Interviewer: The target is a bacterial catechol 2,3-dioxygenase-like lactoylglutathione lyase family enzyme: MAAIRYIVNDVGEAVSFYTTHLGFALEQQFGPAMAILTREDLTLWVAGPLASAYRAMPDGRQPAPGGWNRIVLEVRSDLAALVSALREKEVRFRNDIVEGPGGRQILCEDPSGNAIELFEAKQA

The starting antibody Fv, numbered sequentially along each of its heavy (HC) and light (LC) chains, is: VH: QVQLVQSGAEVKKPGASVKVSCKASGYDFLFGFMHWVRQAPGQGLEWMGYIHPLWNITKYAQNFQDRVTMTRDTSISTAYMELSRLRSDDTAVYYCARLKQTPNPEDKDYWGQGTTVTVSS VL: DIVMSQSPSSLSASVGDRVTITCKSSQSTNPYFIGIIYVAWYQQKPGKSPKLLIYWNSNLYSGVPDRFSGSGSGTDFTLTISSLQPEDFATYYCQQQRSSVTFGQGTKLEIK

The two are predicted to dock like this:
């Protein structure tokens, strides 16, 4: 089994965001330090400032939220309607819907600024 | 004011199916899981599963996996639970519930009034 | 699946008594999810929907009287009513929501 880890600014806030908006279930929470969230086959660890995963690297680099690596959540129908619903909840988006050869996609952010891709596949 | 209003009582014969509805108002139906919980007469609470209305993600308790279907109609803020191949031991009160999922005090717990389903020959 | 075992199954008590109800969880067979179990406590009166009392072991839900308290660690959890009132005669359930939801079998609290 594998998991994805996101660094977050606040574990409680992240848990609320992922469970309410993105259909994750809270599997386990370790106080303010971290939580384990699941969604179908996906396991996501959110780690806050009190987690060991937040500790600076030996060379001094500090783990932080953000970046361009992301989880991808498949949208089965009407990406535009889903995006509109999330915008009404003040979910931040990095861009507008982008067309590509495999389908449509857009990037939103969790409250800490981590990327999440919403992807609607084209019928082959 | 948040309300979860369920459909009325049902009387069914063994082998039939029942579909119970749960209409939500006063909170955003799309966001947050809707759970289904049943209670046989004189017995405890038994979780059946959940649905996320926005994503249409479902999870069913192992005992119900082969017989339960949870759906929703987002246009009328209504969740449904359908139980097939009914047996007499499916006689119970069926609840929909928006369960508190997190330690955040703003995350609230709401239950429907319950729907009595009686399965008898 | 996590099993929640409640005890006692029934309890008789008088108004003013201190009452303790216990709940014990099994461990998940998935070792990746080994960790702290967080428990909620519900009250249910006949013909009524369950009402949340305590969430995440020890947090008092909004509007619940402070005579209710929860505690626990590891796999052992307790609901305490410090001074029983007439409206507290009901059935009590522990519940956990790790991966799936499971309830204890219930504790019926009756007037002595």
């Amino acid at each position: 089994m594998a998991a994805i880890r996101y660094i977050v600014n606040d574990v409680g806030e992240a848990v609320s965001f992922y469970t309410t908006h993105l259909g994750f279930a809270l599997e386990q929470q370790f106080g303010p330090a971290m939580a384990i969230l699941t969604r179908e086959d996906l396991t996501l660890w959110v780690a806050g400032p009190l987690a060991s995963a937040y500790r600076a690297m030996p060379d001094g680099r500090q783990p932080a939220p953000g970046g361009w690596n992301r989880i991808v959540l498949e949208v089965r129908s009407d990406l535009a309607a889903l995006v509109s619903a999330l915008r009404e909840k003040e979910v931040r988006f990095r861009n507008d819907i982008v067309e590509g050869p495999g389908g449509r996609q857009i990037l939103c952010e969790d409250p800490s600024g981590n990327a999440i891709e919403l992807f609607e596949a084209k019928q082959a | 004011q948040v309300q979860l209003v369920q459909s009325g009582a049902e009387v069914k014969k063994p082998g039939a199916s029942v579909k119970v509805s749960c209409k939500a108002s006063g909170y955003d139906f799309l966001f947050g899981f809707m759970h289904w919980v049943r209670q046989a007469p004189g017995q405890g609470l038994e979780w059946m599963g959940y649905i996320h209305p926005l994503w249409n993600i479902t999870k069913y308790a192992q005992n119900f996996q082969d017989r339960v279907t949870m759906t929703r109609d987002t246009s009328i803020s209504t969740a449904y639970m359908e139980l097939s191949r009914l047996r007499s031991d499916d006689t119970a009160v069926y609840y929909c519930a928006r369960l508190k999922q997190t330690p955040n005090p703003e995350d609230k717990d709401y239950w429907g009034q319950g729907t009595t389903v009686t399965v008898s020959s | 699946d996590i099993v929640m075992s409640q005890s006692p199954s029934s309890l008789s008590a008088s108004v003013g008594d201190r009452v303790t109800i216990t709940c014990k969880s099994s461990q998940s067979t998935n070792p990746y999810f080994i960790g702290i179990i967080y428990v909620a406590w519900y009250q249910q009166k006949p013909g009524k929907s369950p009402k949340l009392l305590i969430y995440w072991n020890s947090n008092l839900y909004s509007g619940v009287p402070d005579r209710f308290s929860g505690s626990g660690s590891g796999t052992d959890f307790t609901l305490t009513i410090s001074s029983l009132q007439p409206e507290d005669f009901a059935t009590y359930y522990c519940q956990q929501q790790r991966s799936s939801v499971t309830f204890g079998q219930g504790t019926k609290l009756e007037i002595k």

Designer: All structures and outcomes here are computed from models of the binding interface, not measured.

Interviewer: What does LC F33N, in CDR-L1, do?

Designer: Predicted binding is about the same. The phenylalanine rests against target I36, whereas the small, polar asparagine has no lasting partner. Its neighbors LC Y32 and I34 now reach target F30, and LC I36 forms a backbone hydrogen bond with target Q29, which may offset losses here and elsewhere. The starting Fv remains the parent sequence.

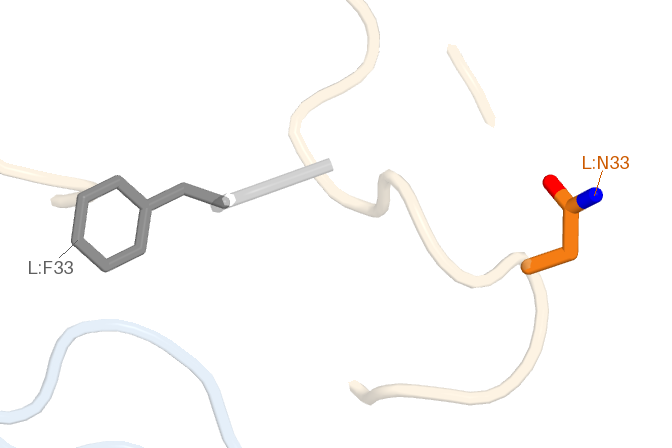
LC F33N, with the old side chain in gray overlaid on the new pose in orange; target residues, otherwise blue, are too distant to be drawn. The close-ups each come from a single predicted structure, whose polar contacts are dashed; the discussion ignores those that don't recur across predictions.

Interviewer: How about LC W56Q in CDR-L2 together with LC S99K in CDR-L3?

Designer: The pair is computed to be neutral and is not kept. The tryptophan lies against target L26 and Q29, while glutamine only grazes Q29. The lysine replaces serine's hydrogen bonds to target E27 with a salt bridge. A loss and a gain may cancel, but neither substitution is seen alone.

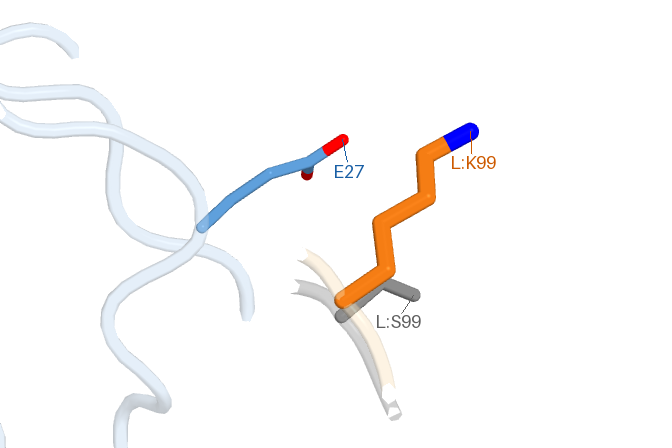
LC S99K beside target E27.

Interviewer: And HC F31N in CDR-H1 with HC T102Q in CDR-H3?

Designer: That design underperforms in silico, so the parent sequence stays. HC F31 spreads across target T20, H21, A85, L86 and K89; asparagine keeps only T20 and a hydrogen bond to K89. HC Q102 reaches further than threonine, meeting target S16 and hydrogen-bonding to T19. Lost aromatic packing is a plausible cause, though the two effects cannot be separated.

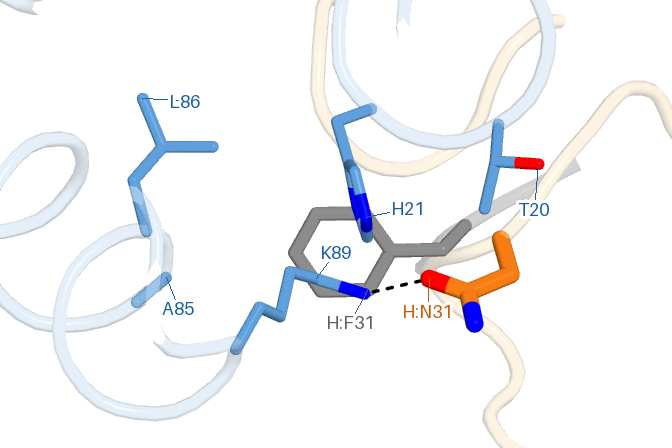
HC F31N with target T20, H21, A85, L86 and K89.

Interviewer: What happens with LC R98K in CDR-L3?

Designer: It makes no appreciable difference to predicted binding and is left out. Lysine, like arginine, is long and positive, and it sits against the same target residues, E27 and Q28. Elsewhere, hydrogen bonds are both gained and lost.

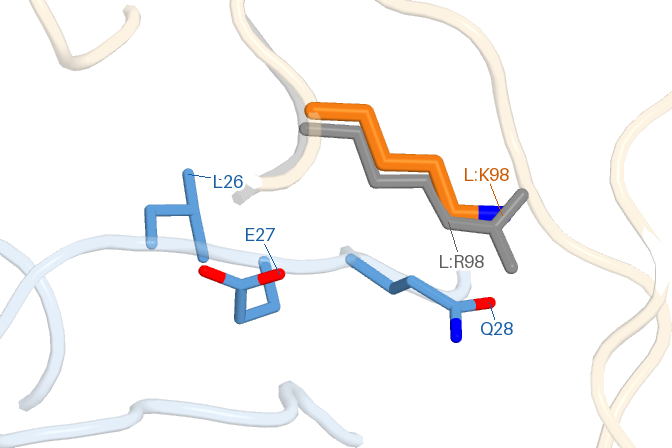
LC R98K near target L26, E27 and Q28.

Interviewer: And HC D28E in CDR-H1?

Designer: The design is level with the parent sequence in silico, and aspartate stays. Either acid forms a salt bridge with target K89, which suggests that this pairing tolerates an extra methylene.

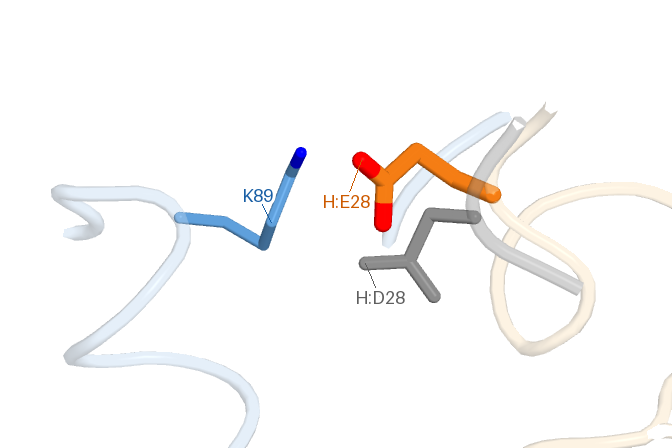
HC D28E beside target K89.

Interviewer: What does HC F31M do on its own?

Designer: It is predicted to weaken binding and is dropped. Methionine still touches target T20, H21 and K89 but misses A85 and L86, and hydrogen bonds from HC H52 and LC S99 also disappear. Hydrophobicity alone seems insufficient: a flexible chain may span these two target helices less well than a broad ring.

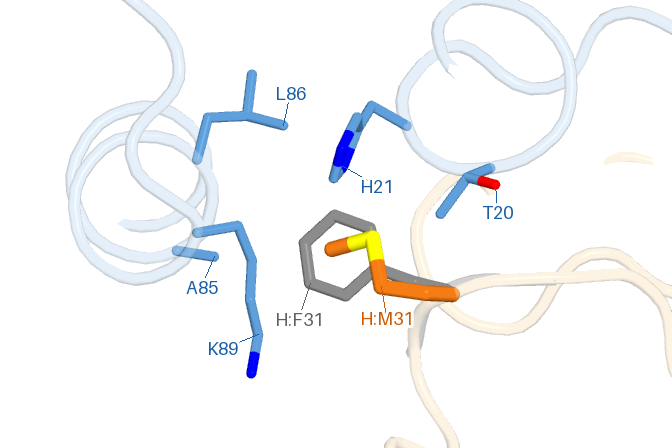
HC F31M among target T20, H21, A85, L86 and K89.

Interviewer: How does HC W55L, in CDR-H2, fare?

Designer: Predicted binding is far weaker, so tryptophan stays. It nestles among target L22, R39, L73, V75 and L82 and hydrogen-bonds to the backbone of H21. With leucine, the antibody cannot be placed reliably, so the new contacts are unknown. Leucine is smaller and lacks a side-chain hydrogen-bond donor, and both differences probably matter in this largely hydrophobic pocket.

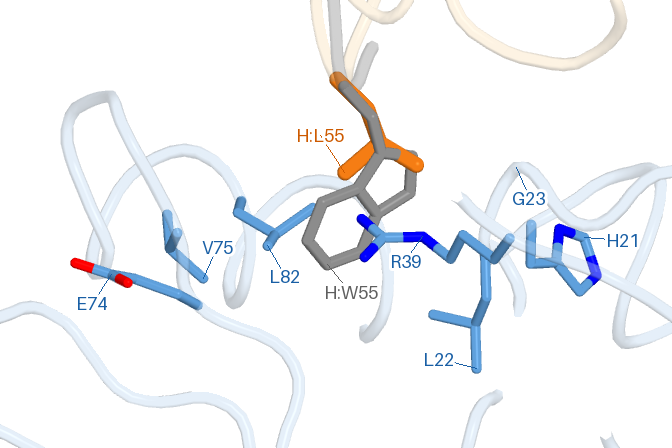
HC W55L with target H21, L22, R39, V75, L82 and their neighbors.

Interviewer: What about HC I57V in CDR-H2 plus HC P103L in CDR-H3?

Designer: This design is predicted to bind better and becomes the parent sequence. Valine keeps isoleucine's contact with target R39 but gives up G23, while nearby HC W55 now also reaches target L118. Neither proline nor leucine at HC 103 holds a target contact. A shorter neighbor might let the tryptophan settle, or removing proline might relax CDR-H3; the credit belongs to the pair.

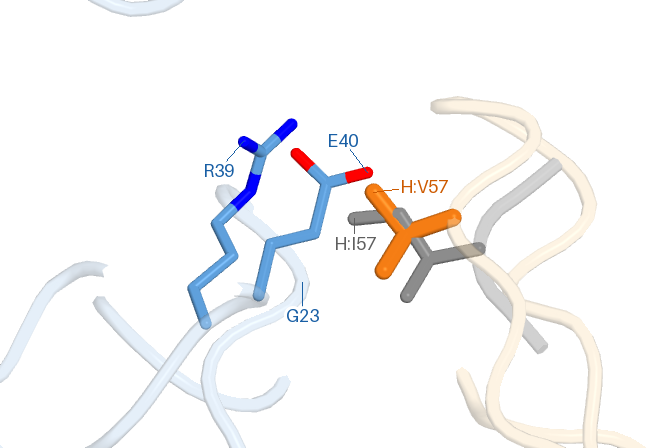
HC I57V near target G23, R39 and E40.

Interviewer: On that background, what comes of HC Y50L in CDR-H2 with LC S99T?

Designer: The combination is computed to be unfavorable and is discarded. Tyrosine's faint touch on target A25 vanishes with leucine, while threonine, like serine in this parent sequence, only brushes target E27. HC F33 also loses target A25, and HC V57 loses target R39. Other contacts form, however, so the explanation is incomplete.

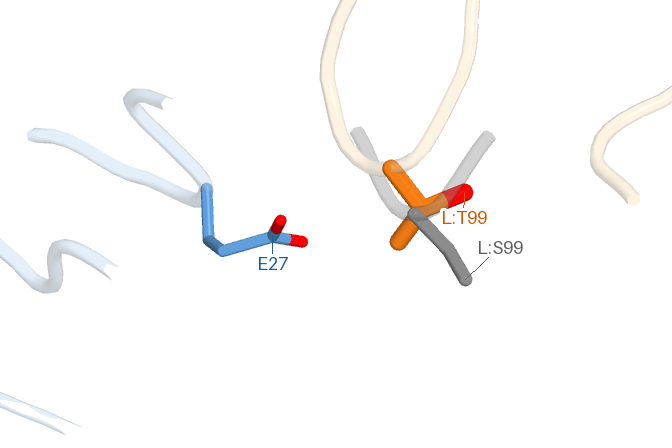
LC S99T beside target E27.

Interviewer: And LC F33Y?

Designer: Predicted binding is essentially unchanged, and phenylalanine is retained. The tyrosine lies against target E27 instead of I36. Together with the asparagine result, this suggests that the loop has several comparable ways to sit on the target.

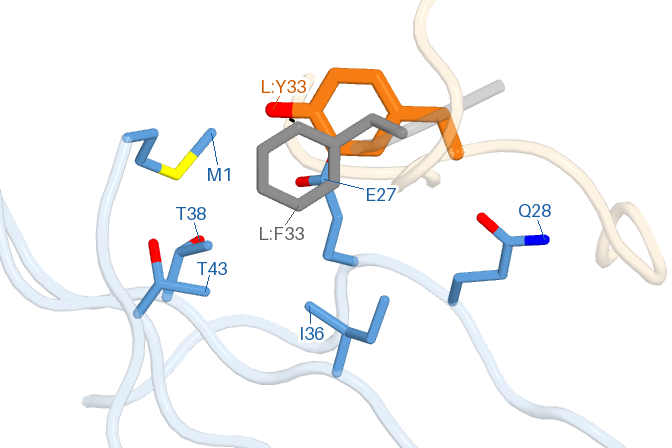
LC F33Y with surrounding target residues, including E27, Q28 and I36.

Interviewer: What is the effect of HC F31A and HC F33P together in CDR-H1?

Designer: The design is predicted to bind far worse, and neither substitution is kept. In the parent sequence, HC F31 covers target T20, H21, A85 and K89, and HC F33 covers target G23, F24 and A25. The variant yields no trustworthy arrangement of the complex. Removing both rings sacrifices much packing surface, and proline may distort the loop, but their shares of the damage are unknown.

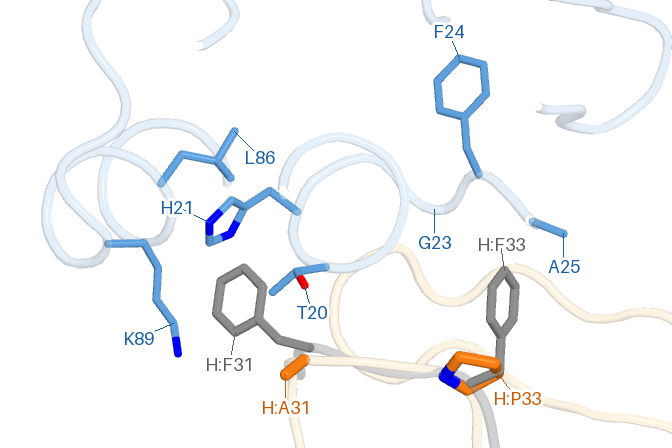
HC F31A and HC F33P with target T20, H21, G23, F24, A25, L86 and K89.

Interviewer: How about HC V57H?

Designer: It underperforms by a wide margin in silico, so valine stays. Valine sits against target R39, whereas histidine merely skims R39, E40 and R76, and HC F33 loses target A25. New contacts elsewhere do not rescue it. Since isoleucine also packs against R39, the site appears to prefer a branched aliphatic group to a polar ring.

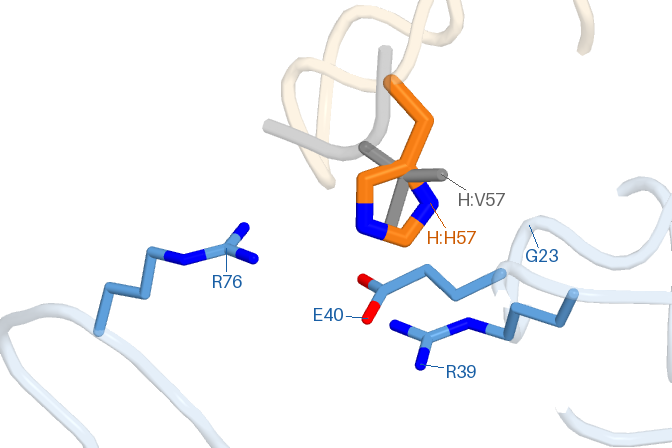
HC V57H near target G23, R39, E40 and R76.

Interviewer: What does HC F31D give?

Designer: It roughly ties with the parent sequence in silico and is not adopted. Aspartate keeps target T20, gives up the ring's contacts with H21 and A85, and forms a salt bridge with K89. HC G32 also gains a backbone hydrogen bond to target T20. Charge pairing may repay the lost packing in a way that neutral methionine or asparagine cannot, although those appear on an earlier parent sequence.

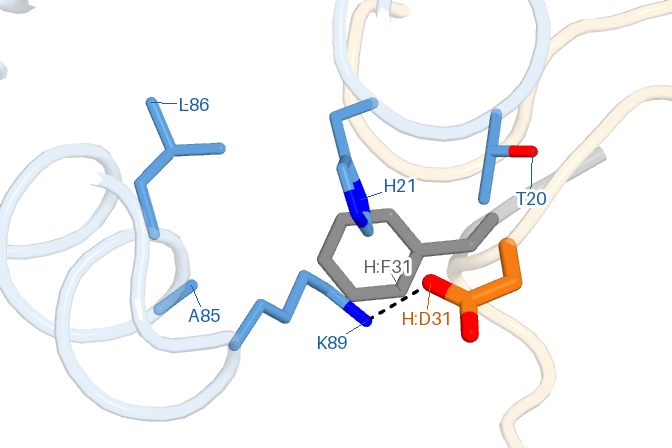
HC F31D with target T20, H21, A85, L86 and K89.

Interviewer: And HC F33H?

Designer: Predicted binding is stronger, and the substitution joins the parent sequence. Phenylalanine touches target G23, F24 and A25, while histidine touches only G23, so the contacts do not explain the gain. A smaller, polar ring may better suit the backbone of this target loop.

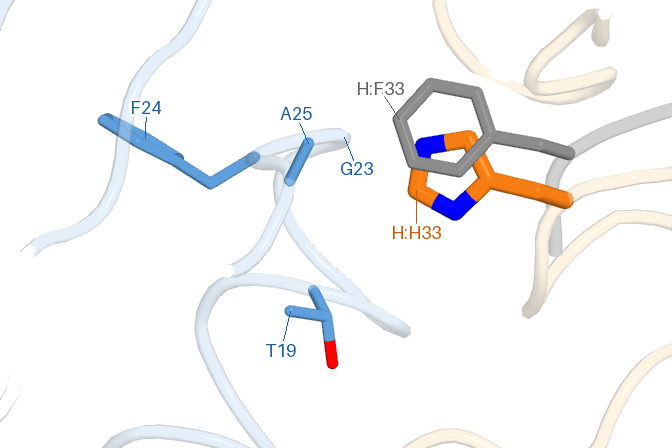
HC F33H near target T19, G23, F24 and A25.

Interviewer: What follows from HC H33Q at the same position?

Designer: That is computed to be unfavorable, so histidine remains. Glutamine hydrogen-bonds to the backbone of target F24 but loses the packing against G23. Polarity alone is apparently not enough; histidine may do best of the three because it is both polar and a flat ring.

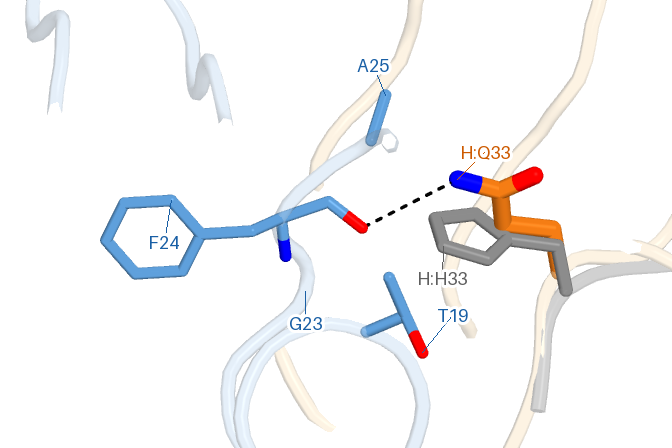
HC H33Q near target T19, G23, F24 and A25.

Interviewer: How does LC G35I, in CDR-L1, compare?

Designer: It is predicted to strengthen binding and is carried forward. Glycine grazes target Q28 and F30, and isoleucine only grazes Q28, so the benefit looks indirect. LC F33 gains target M34 and W45, and HC Q101 gains a hydrogen bond to the backbone of target L26. Replacing flexible glycine with a branched residue may steady the loop in a useful shape.

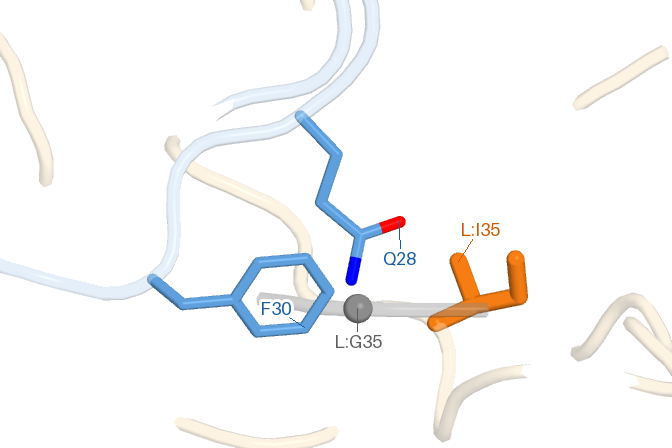
LC G35I beside target Q28 and F30.

Interviewer: And HC M34V in CDR-H1?

Designer: Predicted binding hardly moves, and methionine stays. Neither residue makes a persistent contact with the target, which fits a position with little direct part in the interface.

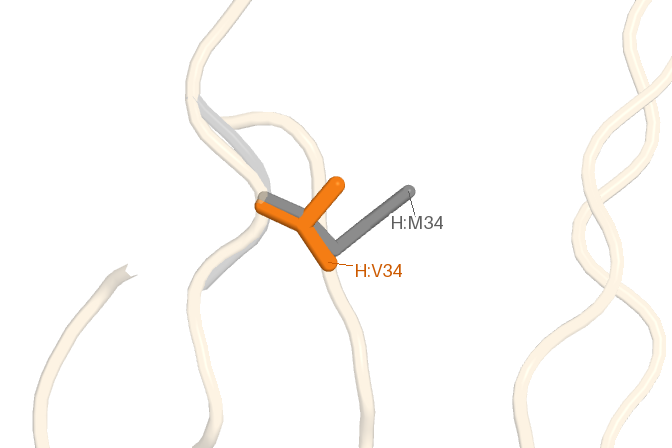
HC M34V, with no target residue near enough to be drawn.

Interviewer: Which design is best overall?

Designer: The one carrying HC F33H, HC I57V, HC P103L and LC G35I. It is predicted to bind far better than the starting Fv, and its interface is modelled with confidence. Its sequence is: VH: QVQLVQSGAEVKKPGASVKVSCKASGYDFLFGHMHWVRQAPGQGLEWMGYIHPLWNVTKYAQNFQDRVTMTRDTSISTAYMELSRLRSDDTAVYYCARLKQTLNPEDKDYWGQGTTVTVSS VL: DIVMSQSPSSLSASVGDRVTITCKSSQSTNPYFIIIIYVAWYQQKPGKSPKLLIYWNSNLYSGVPDRFSGSGSGTDFTLTISSLQPEDFATYYCQQQRSSVTFGQGTKLEIK

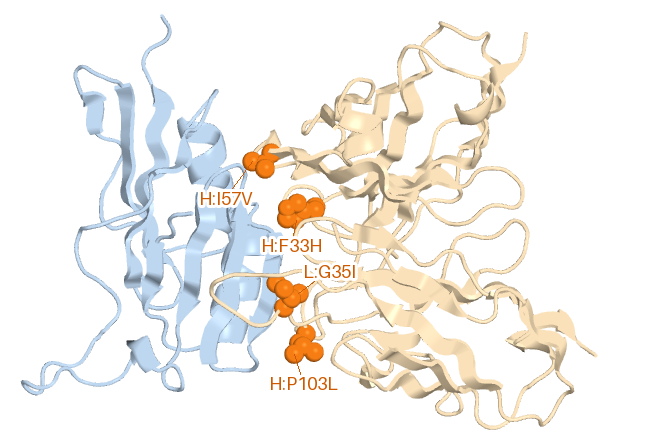
The whole final complex, with the target in pale blue, the binder in pale orange and the side chains that differ from the start as orange spheres.

Interviewer: So what does this target want from a binder?

Designer: The predictions favor a tryptophan at HC 55, filling the pocket around target L22, L73, V75, L82 and L118 while hydrogen-bonding to the H21 backbone. Beside it, they favor a compact aliphatic residue at HC 57, against target R39. HC 33 does best as histidine, which in the final model both rests on target G23 and hydrogen-bonds to its backbone. HC 31 suits phenylalanine spanning the two helices or aspartate pairing with target K89, and either acid serves at HC 28.

The light chain appears more tolerant. Arginine and lysine are comparable at LC 98, near target E27, and LC 33 accepts asparagine or tyrosine, at least while LC 35 is glycine. Isoleucine is favored at LC 35, probably for its effect on the loop.

The predictions argue against leucine at HC 55, histidine at HC 57, methionine at HC 31 and glutamine at HC 33. They also disfavor HC F31N with HC T102Q, HC Y50L with LC S99T, and especially the loss of both CDR-H1 contact rings to alanine and proline.